# Substitutions in a minibinder against a Chloroflexota DUF1997 protein

Target, a DUF1997 domain-containing protein from Chloroflexota: MIKVTGSIKRAFVFPADTNTALFYYSELERITQFMPHINPVEVYEPNQIRVLYKTLELGSYAIRIFCDLHSTVELDEQTLLLQPLNKYQPVESKASINTTTGQGIFSLSAKFFELDEHQTRVEYEIILDANLPRPLGMRLMPRRVVNRIAKNITDSRIREIADGFIAASVAAFPEWAAENEPIIYKNAL

Starting binder, 65 residues: DKILKNNPELKKAIIKLLKEGKKHGMSEVKMGFELQQLIKHMTKGSSKEKRKVVKEALKMYAKMR

Here is the predicted structure of the unmutated complex.
């Protein structure tokens, strides 16, 4: 078995008030699209999806981790949670010569702190955790060596996910804001 | 709250928005966004006071049928 595990904490300033930031980040399908290496597989409900973490490592080994997620926004706590979902049948673990596949855990916890009417500090943590069958091409390597290599690779990939999420989500916000005009400006009141 | 007492039109607008949101099945997260924009549009209180009014209105929204 190979341990694919990593976590990272990040903080950034988002260019909107906290209620706008929470609403913007509340759409599960959209926010997962900002994450490198994360690919959509199936949307079960607006707040329940299956994603695929997919990378090519060491030039030839494909790592494929399916993660079922559900999202929750806790308004009183100003918190967004992406948590493991256990409702659907997990993907069976399997390995080939150069591929390993299984079900894993991806989670995100973000807290939102108002700086002013135009800025929100977002502090969040991402966690990826899976145990995958060893590819047949690695069967002779000591487990300690494989897990050390996997840890280093995973730390790098989760850093890319976290930093890519920040850059992509902030860059996409102006377009979203133009598409989501408040009701008071639509003459609906 | 002082901001609601000093602005009866704001209170009326908030209640109207909450009723409209319930009528259309608006999520609490989206209602928070809409409330923030409404209050920002209609008054010049401090950010802290505005946030407090949004929180109180959202509590009311959660209890409405």
């Amino acid at each position: 078995m190979i341990k694919v595990t990593g976590s990272i904490k990040r903080a950034f300033v988002f260019p909107a008030d906290t209620n706008t930031a929470l609403f913007y980040y509340s759409e599960l399908e959209r926010i997962t699209q900002f994450m490198p290496h994360i690919n959509p597989v199936e949307v079960y409900e607006p707040n329940q999806i299956r994603v695929l973490y997919k990378t090519l490592e060491l030039g030839s080994y494909a790592i494929r981790i399916f993660c079922d997620l559900h999202s929750t926004v806790e308004l009183d706590e100003q918190t967004l949670l992406l948590q493991p979902l256990n409702k659907y049948q997990p993907v069976e673990s399997k390995a080939s010569i150069n591929t390993t596949t299984g079900q894993g855990i991806f989670s995100l916890s973000a807290k939102f702190f108002e700086l002013d009417e135009h800025q929100t500090r977002v502090e969040y943590e991402i966690i990826l955790d899976a145990n995958l069958p060893r590819p047949l091409g690695m069967r002779l390597m000591p487990r300690r060596v494989v897990n050390r290599i996997a840890k280093n690779i995973t730390d790098s990939r989760i850093r890319e996910i976290a930093d890519g999420f920040i850059a992509a989500s902030v860059a996409a916000f102006p377009e979203w804001a133009a598409e989501n005009e408040p009701i008071i400006y639509k003459n609906a009141l | 709250d002082k901001i609601l007492k000093n602005n009866p039109e704001l209170k009326k607008a908030i209640i109207k928005l909450l009723k409209e949101g319930k009528k259309h099945g608006m999520s609490e997260v989206k209602m928070g966004f809409e409330l923030q924009q409404l209050i920002k549009h209609m008054t010049k209180g401090s950010s802290k006071e505005k946030r407090k009014v949004v929180k109180e209105a959202l509590k009311m929204y959660a209890k409405m049928r």

The site on the target combines a hydrophobic surface (Leu22, Phe23, Val73, Leu75), a stretch near the C-terminus (Pro182 to Ile184) and a polar, acidic region (Asp17, Asn19, Thr20, Glu114, Glu117). The starting binder meets it with helices 3 and 4. Every structure and outcome here is a model's prediction, with nothing measured in the lab. Each variant makes one substitution in the best design so far and is compared with that design.

## 1. G32R

Gly32, in binder helix 3, only grazes target Asn19. With arginine here, predicted binding is greatly reduced. Arg32 hydrogen bonds to target Asn19 and the Leu75 backbone, but binder Gln36, Gln37 and Lys50 lose contacts with target Asp17, Thr20 and Glu117, respectively. The long side chain probably pushes the binder out of position.

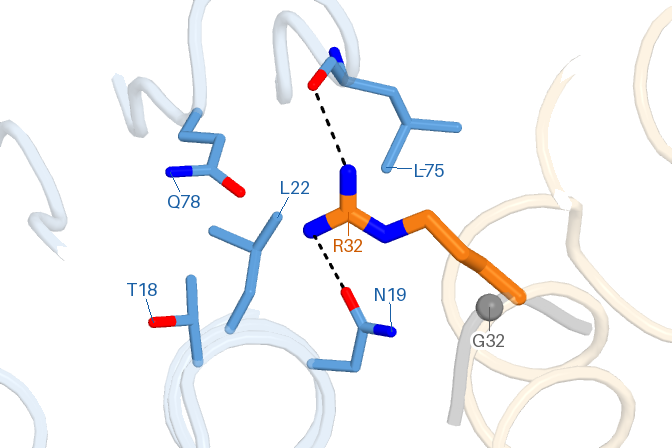
G32R beside target Asn19, Leu22 and Leu75, with the old side chain gray, the new one orange and target residues blue. These views use one predicted model apiece and draw its polar contacts as dashes; the text follows the consensus of the predictions, so the two can differ.

## 2. G45P

Gly45, in the loop between binder helices 3 and 4, lies just within reach of target Glu117. The proline variant is a far poorer predicted binder. Pro45 makes no stable contact, and although binder Ser47 gains a hydrogen bond to the Glu117 backbone, binder Gln37 loses its bond to target Thr20. The turn may need a backbone shape that glycine allows and proline cannot adopt.

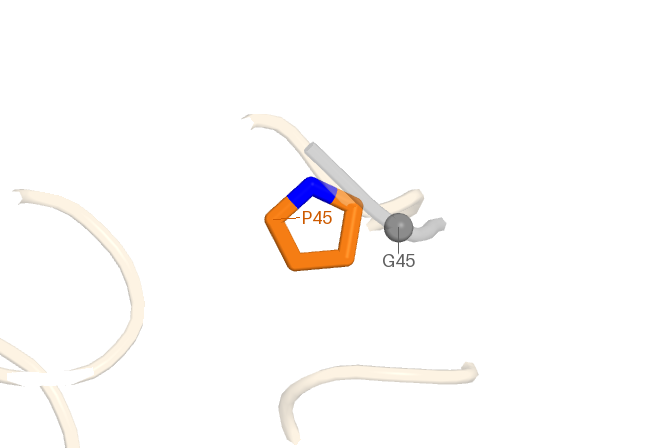
G45P, with no target residue near enough to draw.

## 3. K30A

Lys30, in binder helix 3, rests against target Phe23. Shortened to alanine, it gives a variant that underperforms badly in silico. Ala30 still touches Phe23, but binder helix 2 gains contacts with the target's tail while helix 3 loses some with target Asn19, Thr20 and Ile184. Lysine's long hydrocarbon stem may cover the ring better and steady the helix.

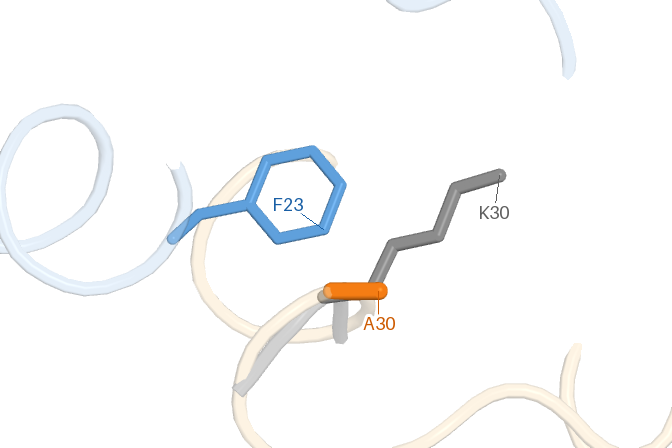
K30A next to target Phe23.

## 4. S47Y

Ser47, in binder helix 4, hydrogen bonds to target Glu117. Tyrosine improves predicted binding, and S47Y is carried forward. The ring lies against target Glu114, Asp116 and Glu117, and binder Lys40 now touches Glu117 too. A broad, uncharged side chain seems to suit this acidic patch, covering more of it than serine can.

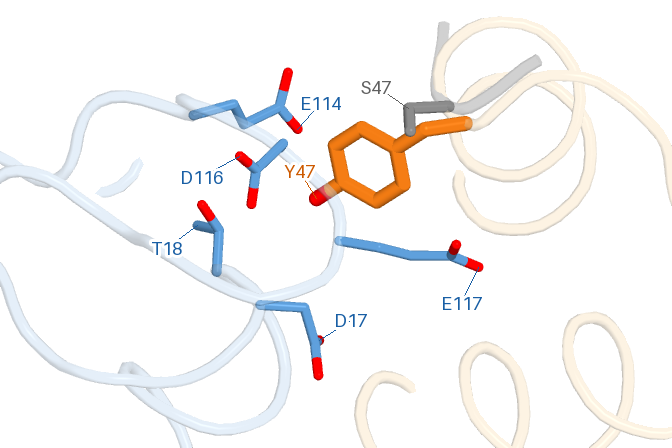
S47Y with target Asp17, Thr18, Glu114, Asp116 and Glu117.

## 5. K50Y

Lys50, in binder helix 4, forms a salt bridge with target Glu117. The tyrosine variant is predicted to bind more weakly. Tyr50 finds no lasting partner, and binder Lys40 also leaves Glu117. Losing the charge pair with nothing in return is the likely cause.

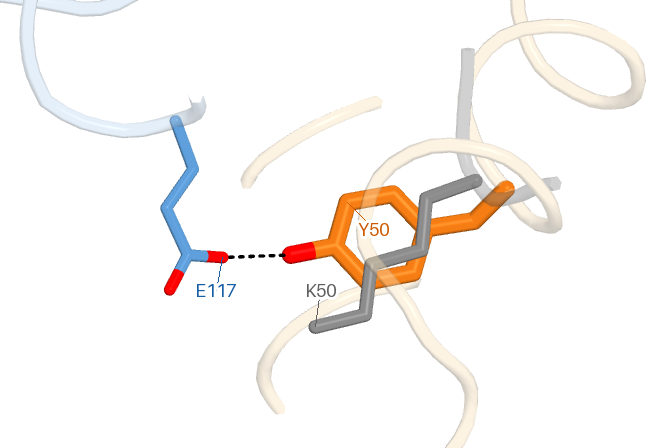
K50Y near target Glu117.

## 6. Y47I

Binder Tyr47 covers target Glu114, Asp116 and Glu117. With isoleucine in its place, the design is less likely to bind, by the model. Ile47 reaches the same residues, but binder Lys40 no longer touches Glu117 and binder Arg51 stops packing against Glu114. A shorter, branched, wholly nonpolar side chain probably fits this polar surface less well than a flat ring with a hydroxyl.

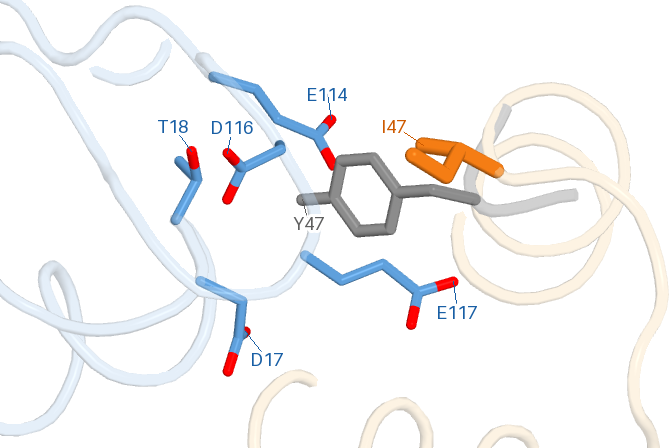
Y47I facing target Glu114, Asp116 and Glu117.

## 7. K40V

Lys40, in binder helix 3, leans on target Glu117. Valine sharply reduces predicted binding. The model cannot place this variant on the target with confidence, so there are no contacts to interpret. The loss of a positive charge near the acidic patch could contribute, as could valine's low helix propensity.

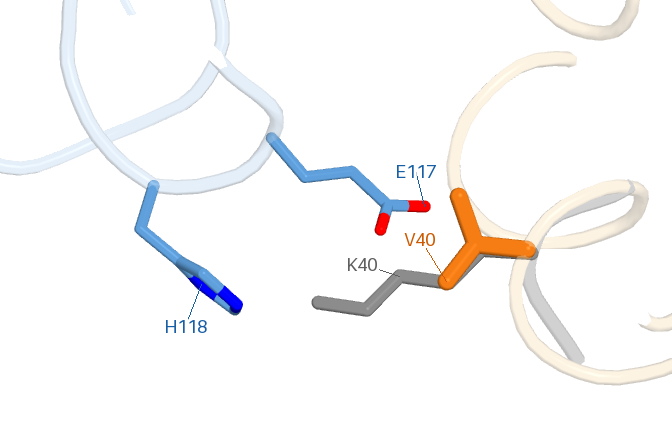
K40V, overlaid on the earlier design's pose, with target Glu117 and His118.

## 8. K16E

Lys16, in binder helix 2, touches Leu189, the last residue of the target. Reversing its charge makes a poorer predicted binder. Glu16 holds no contact with the target, perhaps because it is shorter and its negative charge is unwelcome near the chain's terminal carboxylate.

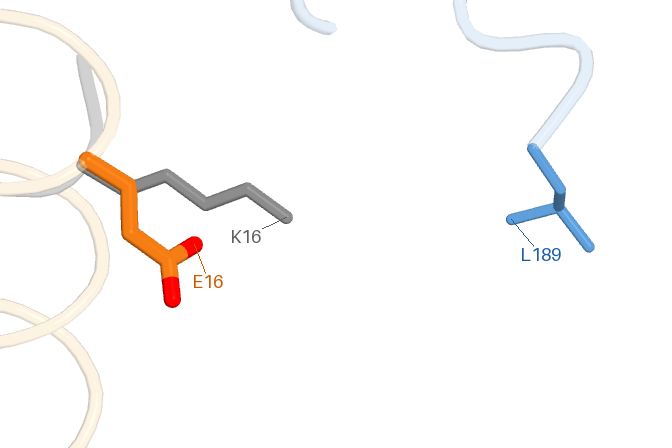
K16E near target Leu189.

## 9. R51A

Arg51, in binder helix 4, lies along target Glu114 and forms a salt bridge with it. The alanine variant underperforms in silico. Ala51 hardly reaches Glu114, and binder Gln36 stops packing against target Asn19. A methyl group offers the carboxylate no polar partner, which probably accounts for the decline.

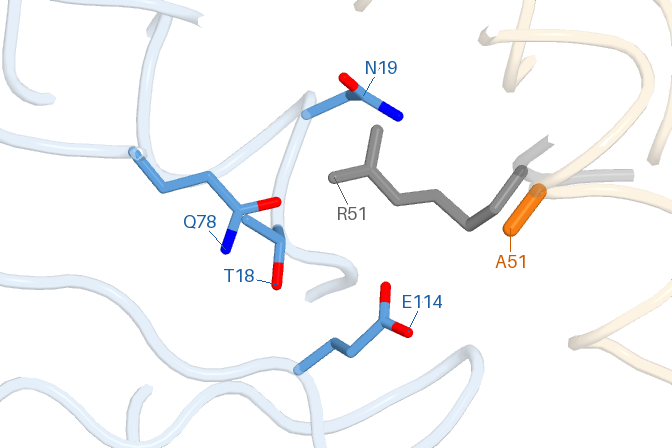
R51A with target Thr18, Asn19, Gln78 and Glu114.

## 10. E34Q

Glu34, in binder helix 3, sits against target Pro182 and Ile183 and hydrogen bonds to the Ile183 backbone. Changing the acid to its amide reduces predicted binding. Gln34 keeps all these contacts, while binder Phe33 shifts from target Pro182 to Trp176. The contacts do not clearly explain the result, though a carboxylate may accept the backbone hydrogen bond more strongly.

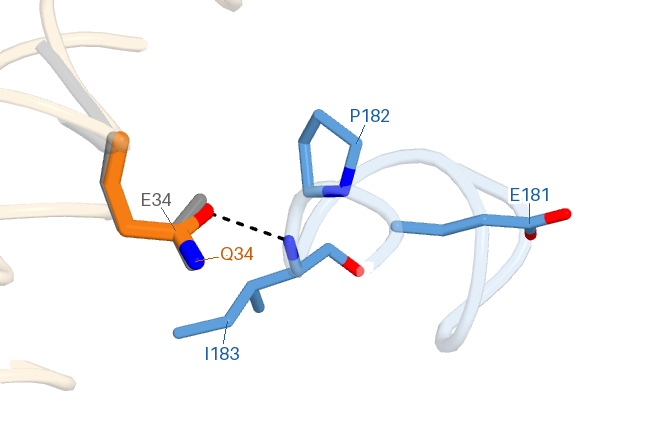
E34Q beside target Glu181, Pro182 and Ile183.

## 11. R51N

Binder Arg51, the salt-bridge partner of target Glu114, now becomes asparagine. Predicted binding is essentially unchanged, and arginine stays. Asn51 hydrogen bonds to target Asn19 and Glu114, and binder Lys55 takes over the salt bridge. Binder Phe33 and Tyr47 also gain contacts with target Trp176 and Asp17, respectively. Set beside alanine, this suggests that Glu114 needs polar partners but that the charge need not come from position 51.

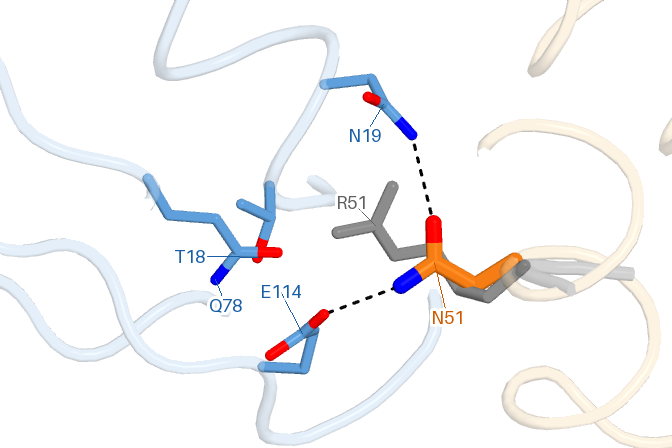
R51N with target Thr18, Asn19, Gln78 and Glu114.

## 12. Y47D

Aspartate replaces binder Tyr47, the ring lying across target Glu114, Asp116 and Glu117. The variant is predicted to bind more weakly. Asp47 puts a negative charge close to Glu117, and binder Lys40 loses its contact there. Repulsion probably adds to the cost of removing the ring.

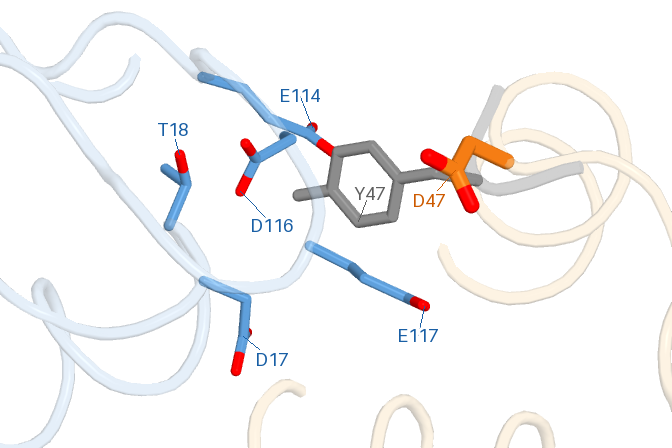
Y47D facing target Glu114, Asp116 and Glu117.

## 13. F33M

Phe33, in binder helix 3, nestles among target Thr20, Phe23 and Pro182. With methionine, the design is much less likely to bind, by the model. Met33 keeps Thr20 and Phe23 but trades Pro182 for Trp176. Binder helix 2 rearranges its contacts along the target's tail, and binder Leu38 and Lys40 come away from target Ile184 and Glu117. A rigid aromatic ring appears to seat the helix in a way that a flexible chain does not.

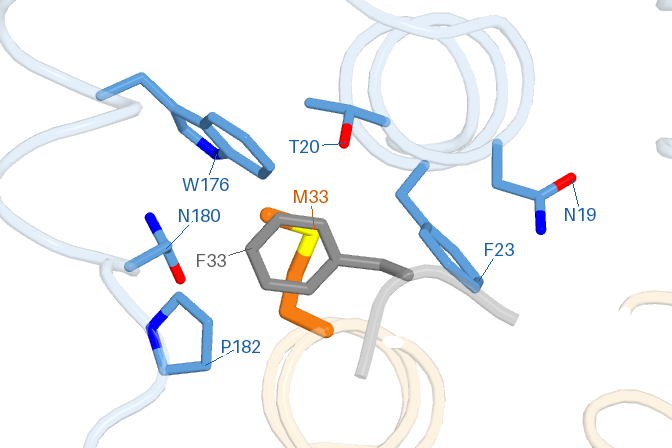
F33M among target Thr20, Phe23, Trp176 and Pro182.

## 14. Q36Y

Gln36, in binder helix 3, touches target Asn19 and hydrogen bonds to it. The tyrosine variant outperforms in silico and becomes the best design so far, carrying both S47Y and Q36Y. Tyr36 packs against target Asp17 and Asn19 and hydrogen bonds to Glu117, which binder Lys40 no longer touches. Binder Phe33 gains target Trp176, and binder Tyr47 gains target Asp17 and a hydrogen bond to the Thr18 backbone. Fuller packing around Asp17 and Asn19 probably settles both helices.

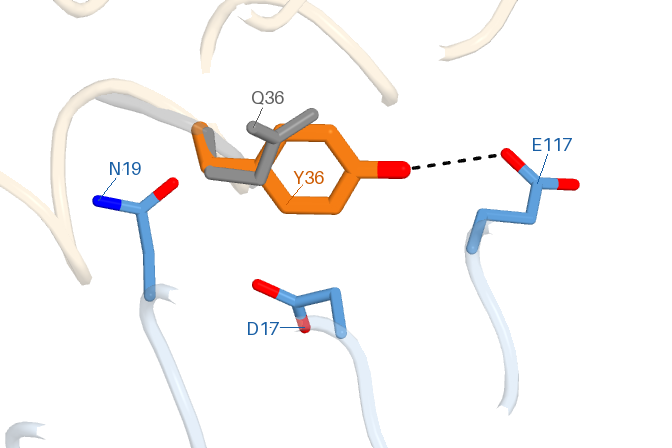
Q36Y with target Asp17, Asn19 and Glu117.

## 15. A62R

Ala62, near the end of binder helix 4, has no regular contact with the target. Arginine leaves predicted binding about the same and is not kept. Arg62 forms a salt bridge with target Asp76 and binder Tyr47 adds a hydrogen bond to target Thr18, but binder Phe33 loses target Trp176. The changes may cancel, or a salt bridge at the rim may be worth little.

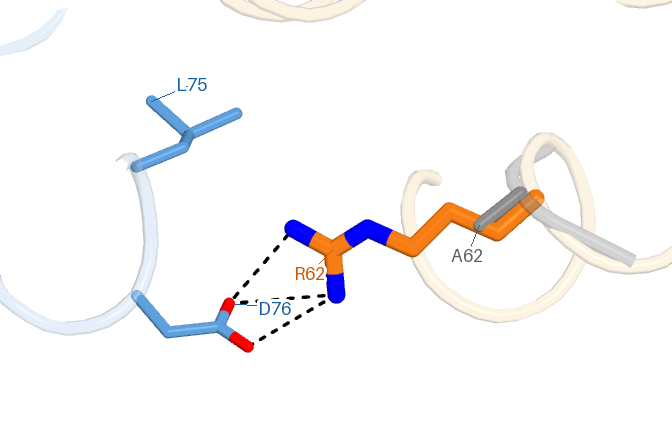
A62R near target Leu75 and Asp76.

## 16. M42R

Met42, in binder helix 3, makes no consistent contact with the target. The arginine variant is a poorer predicted binder. Arg42 just brushes target Ile184 and Leu189, and binder Arg51 loses a contact it has been making with target Thr18. The contacts explain little, but a charge may be poorly placed beside these hydrophobic residues.

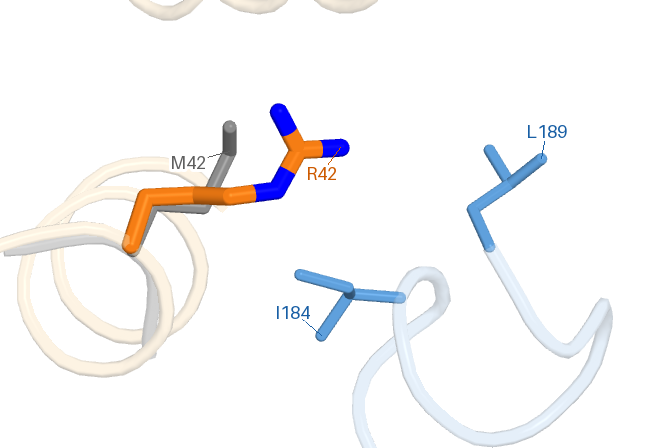
M42R near target Ile184 and Leu189.

## 17. E34L

Binder Glu34, which touches target Pro182 and hydrogen bonds to the Ile183 backbone, is exchanged for leucine. Predicted binding falls steeply. Leu34 cannot make that bond and moves onto target Ile184, from which binder Leu38 and His41 separate. Binder Phe33 also loses Pro182, although binder Gln37 gains a hydrogen bond to target Thr20. Since glutamine keeps the backbone bond and costs less, that bond likely helps hold the target's tail in place.

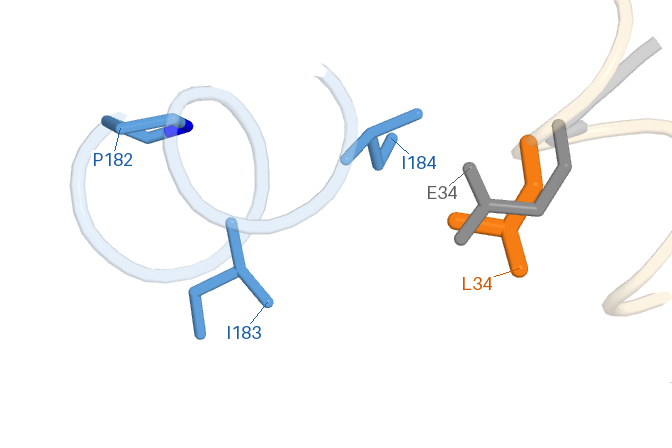
E34L beside target Pro182, Ile183 and Ile184.

## 18. Y36I

Binder Tyr36 covers target Asp17 and Asn19 and hydrogen bonds to Glu117. The isoleucine variant performs about equally in silico, so tyrosine is retained. Ile36 keeps the packing without the hydrogen bond. Binder Gln37 now hydrogen bonds to target Asp17 and Thr20, and binder Lys40 forms a salt bridge with Asp17. Packing may be what matters most here, with neighbors making up for the missing hydroxyl.

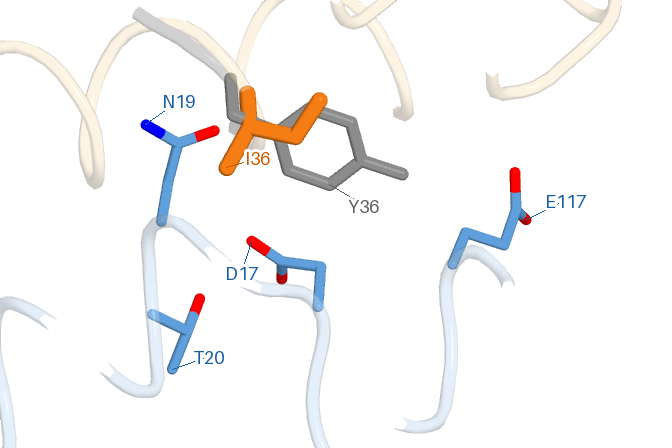
Y36I with target Asp17, Asn19, Thr20 and Glu117.

## The resulting design

The best design overall is variant 14, which carries S47Y and Q36Y: DKILKNNPELKKAIIKLLKEGKKHGMSEVKMGFELYQLIKHMTKGSYKEKRKVVKEALKMYAKMR

It is a far better predicted binder than the starting design, and the model is confident in its interface.

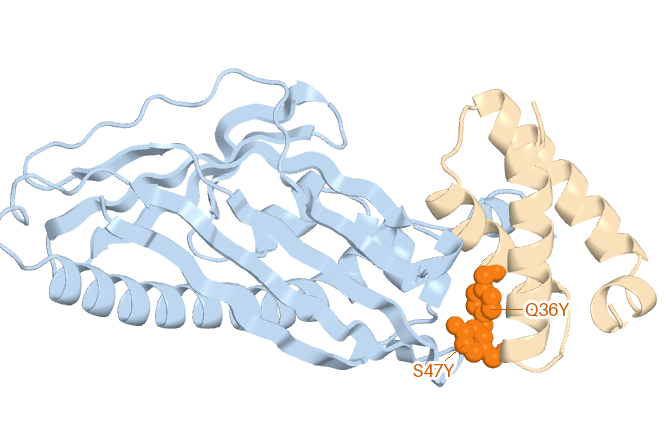
The whole final complex, with the target pale blue, the binder pale orange and the side chains at positions 36 and 47 as orange spheres.

## What this target wants from a binder

On binder helix 3, the predictions favor an aromatic ring at 33, among target Thr20, Phe23, Trp176 and Pro182, and a long side chain such as lysine at 30, over Phe23. Glutamate is preferred at 34, where it hydrogen bonds to the target's Ile183 backbone. Position 36 does well with tyrosine or isoleucine against target Asp17 and Asn19. Binder Val29, Leu38 and His41 add packing, but no variant tests them.

On helix 4, the predictions favor tyrosine at 47 across the acidic patch, lysine at 50 for target Glu117, and arginine or asparagine at 51 for target Glu114.

They disfavor an acid at binder position 47 or 16, arginine at 32 or 42, valine in place of Lys40, and proline in place of the loop's Gly45. A new contact is not enough by itself: the salt bridge from position 62 brings no predicted gain, and the added bonds at 32 come with a large predicted loss.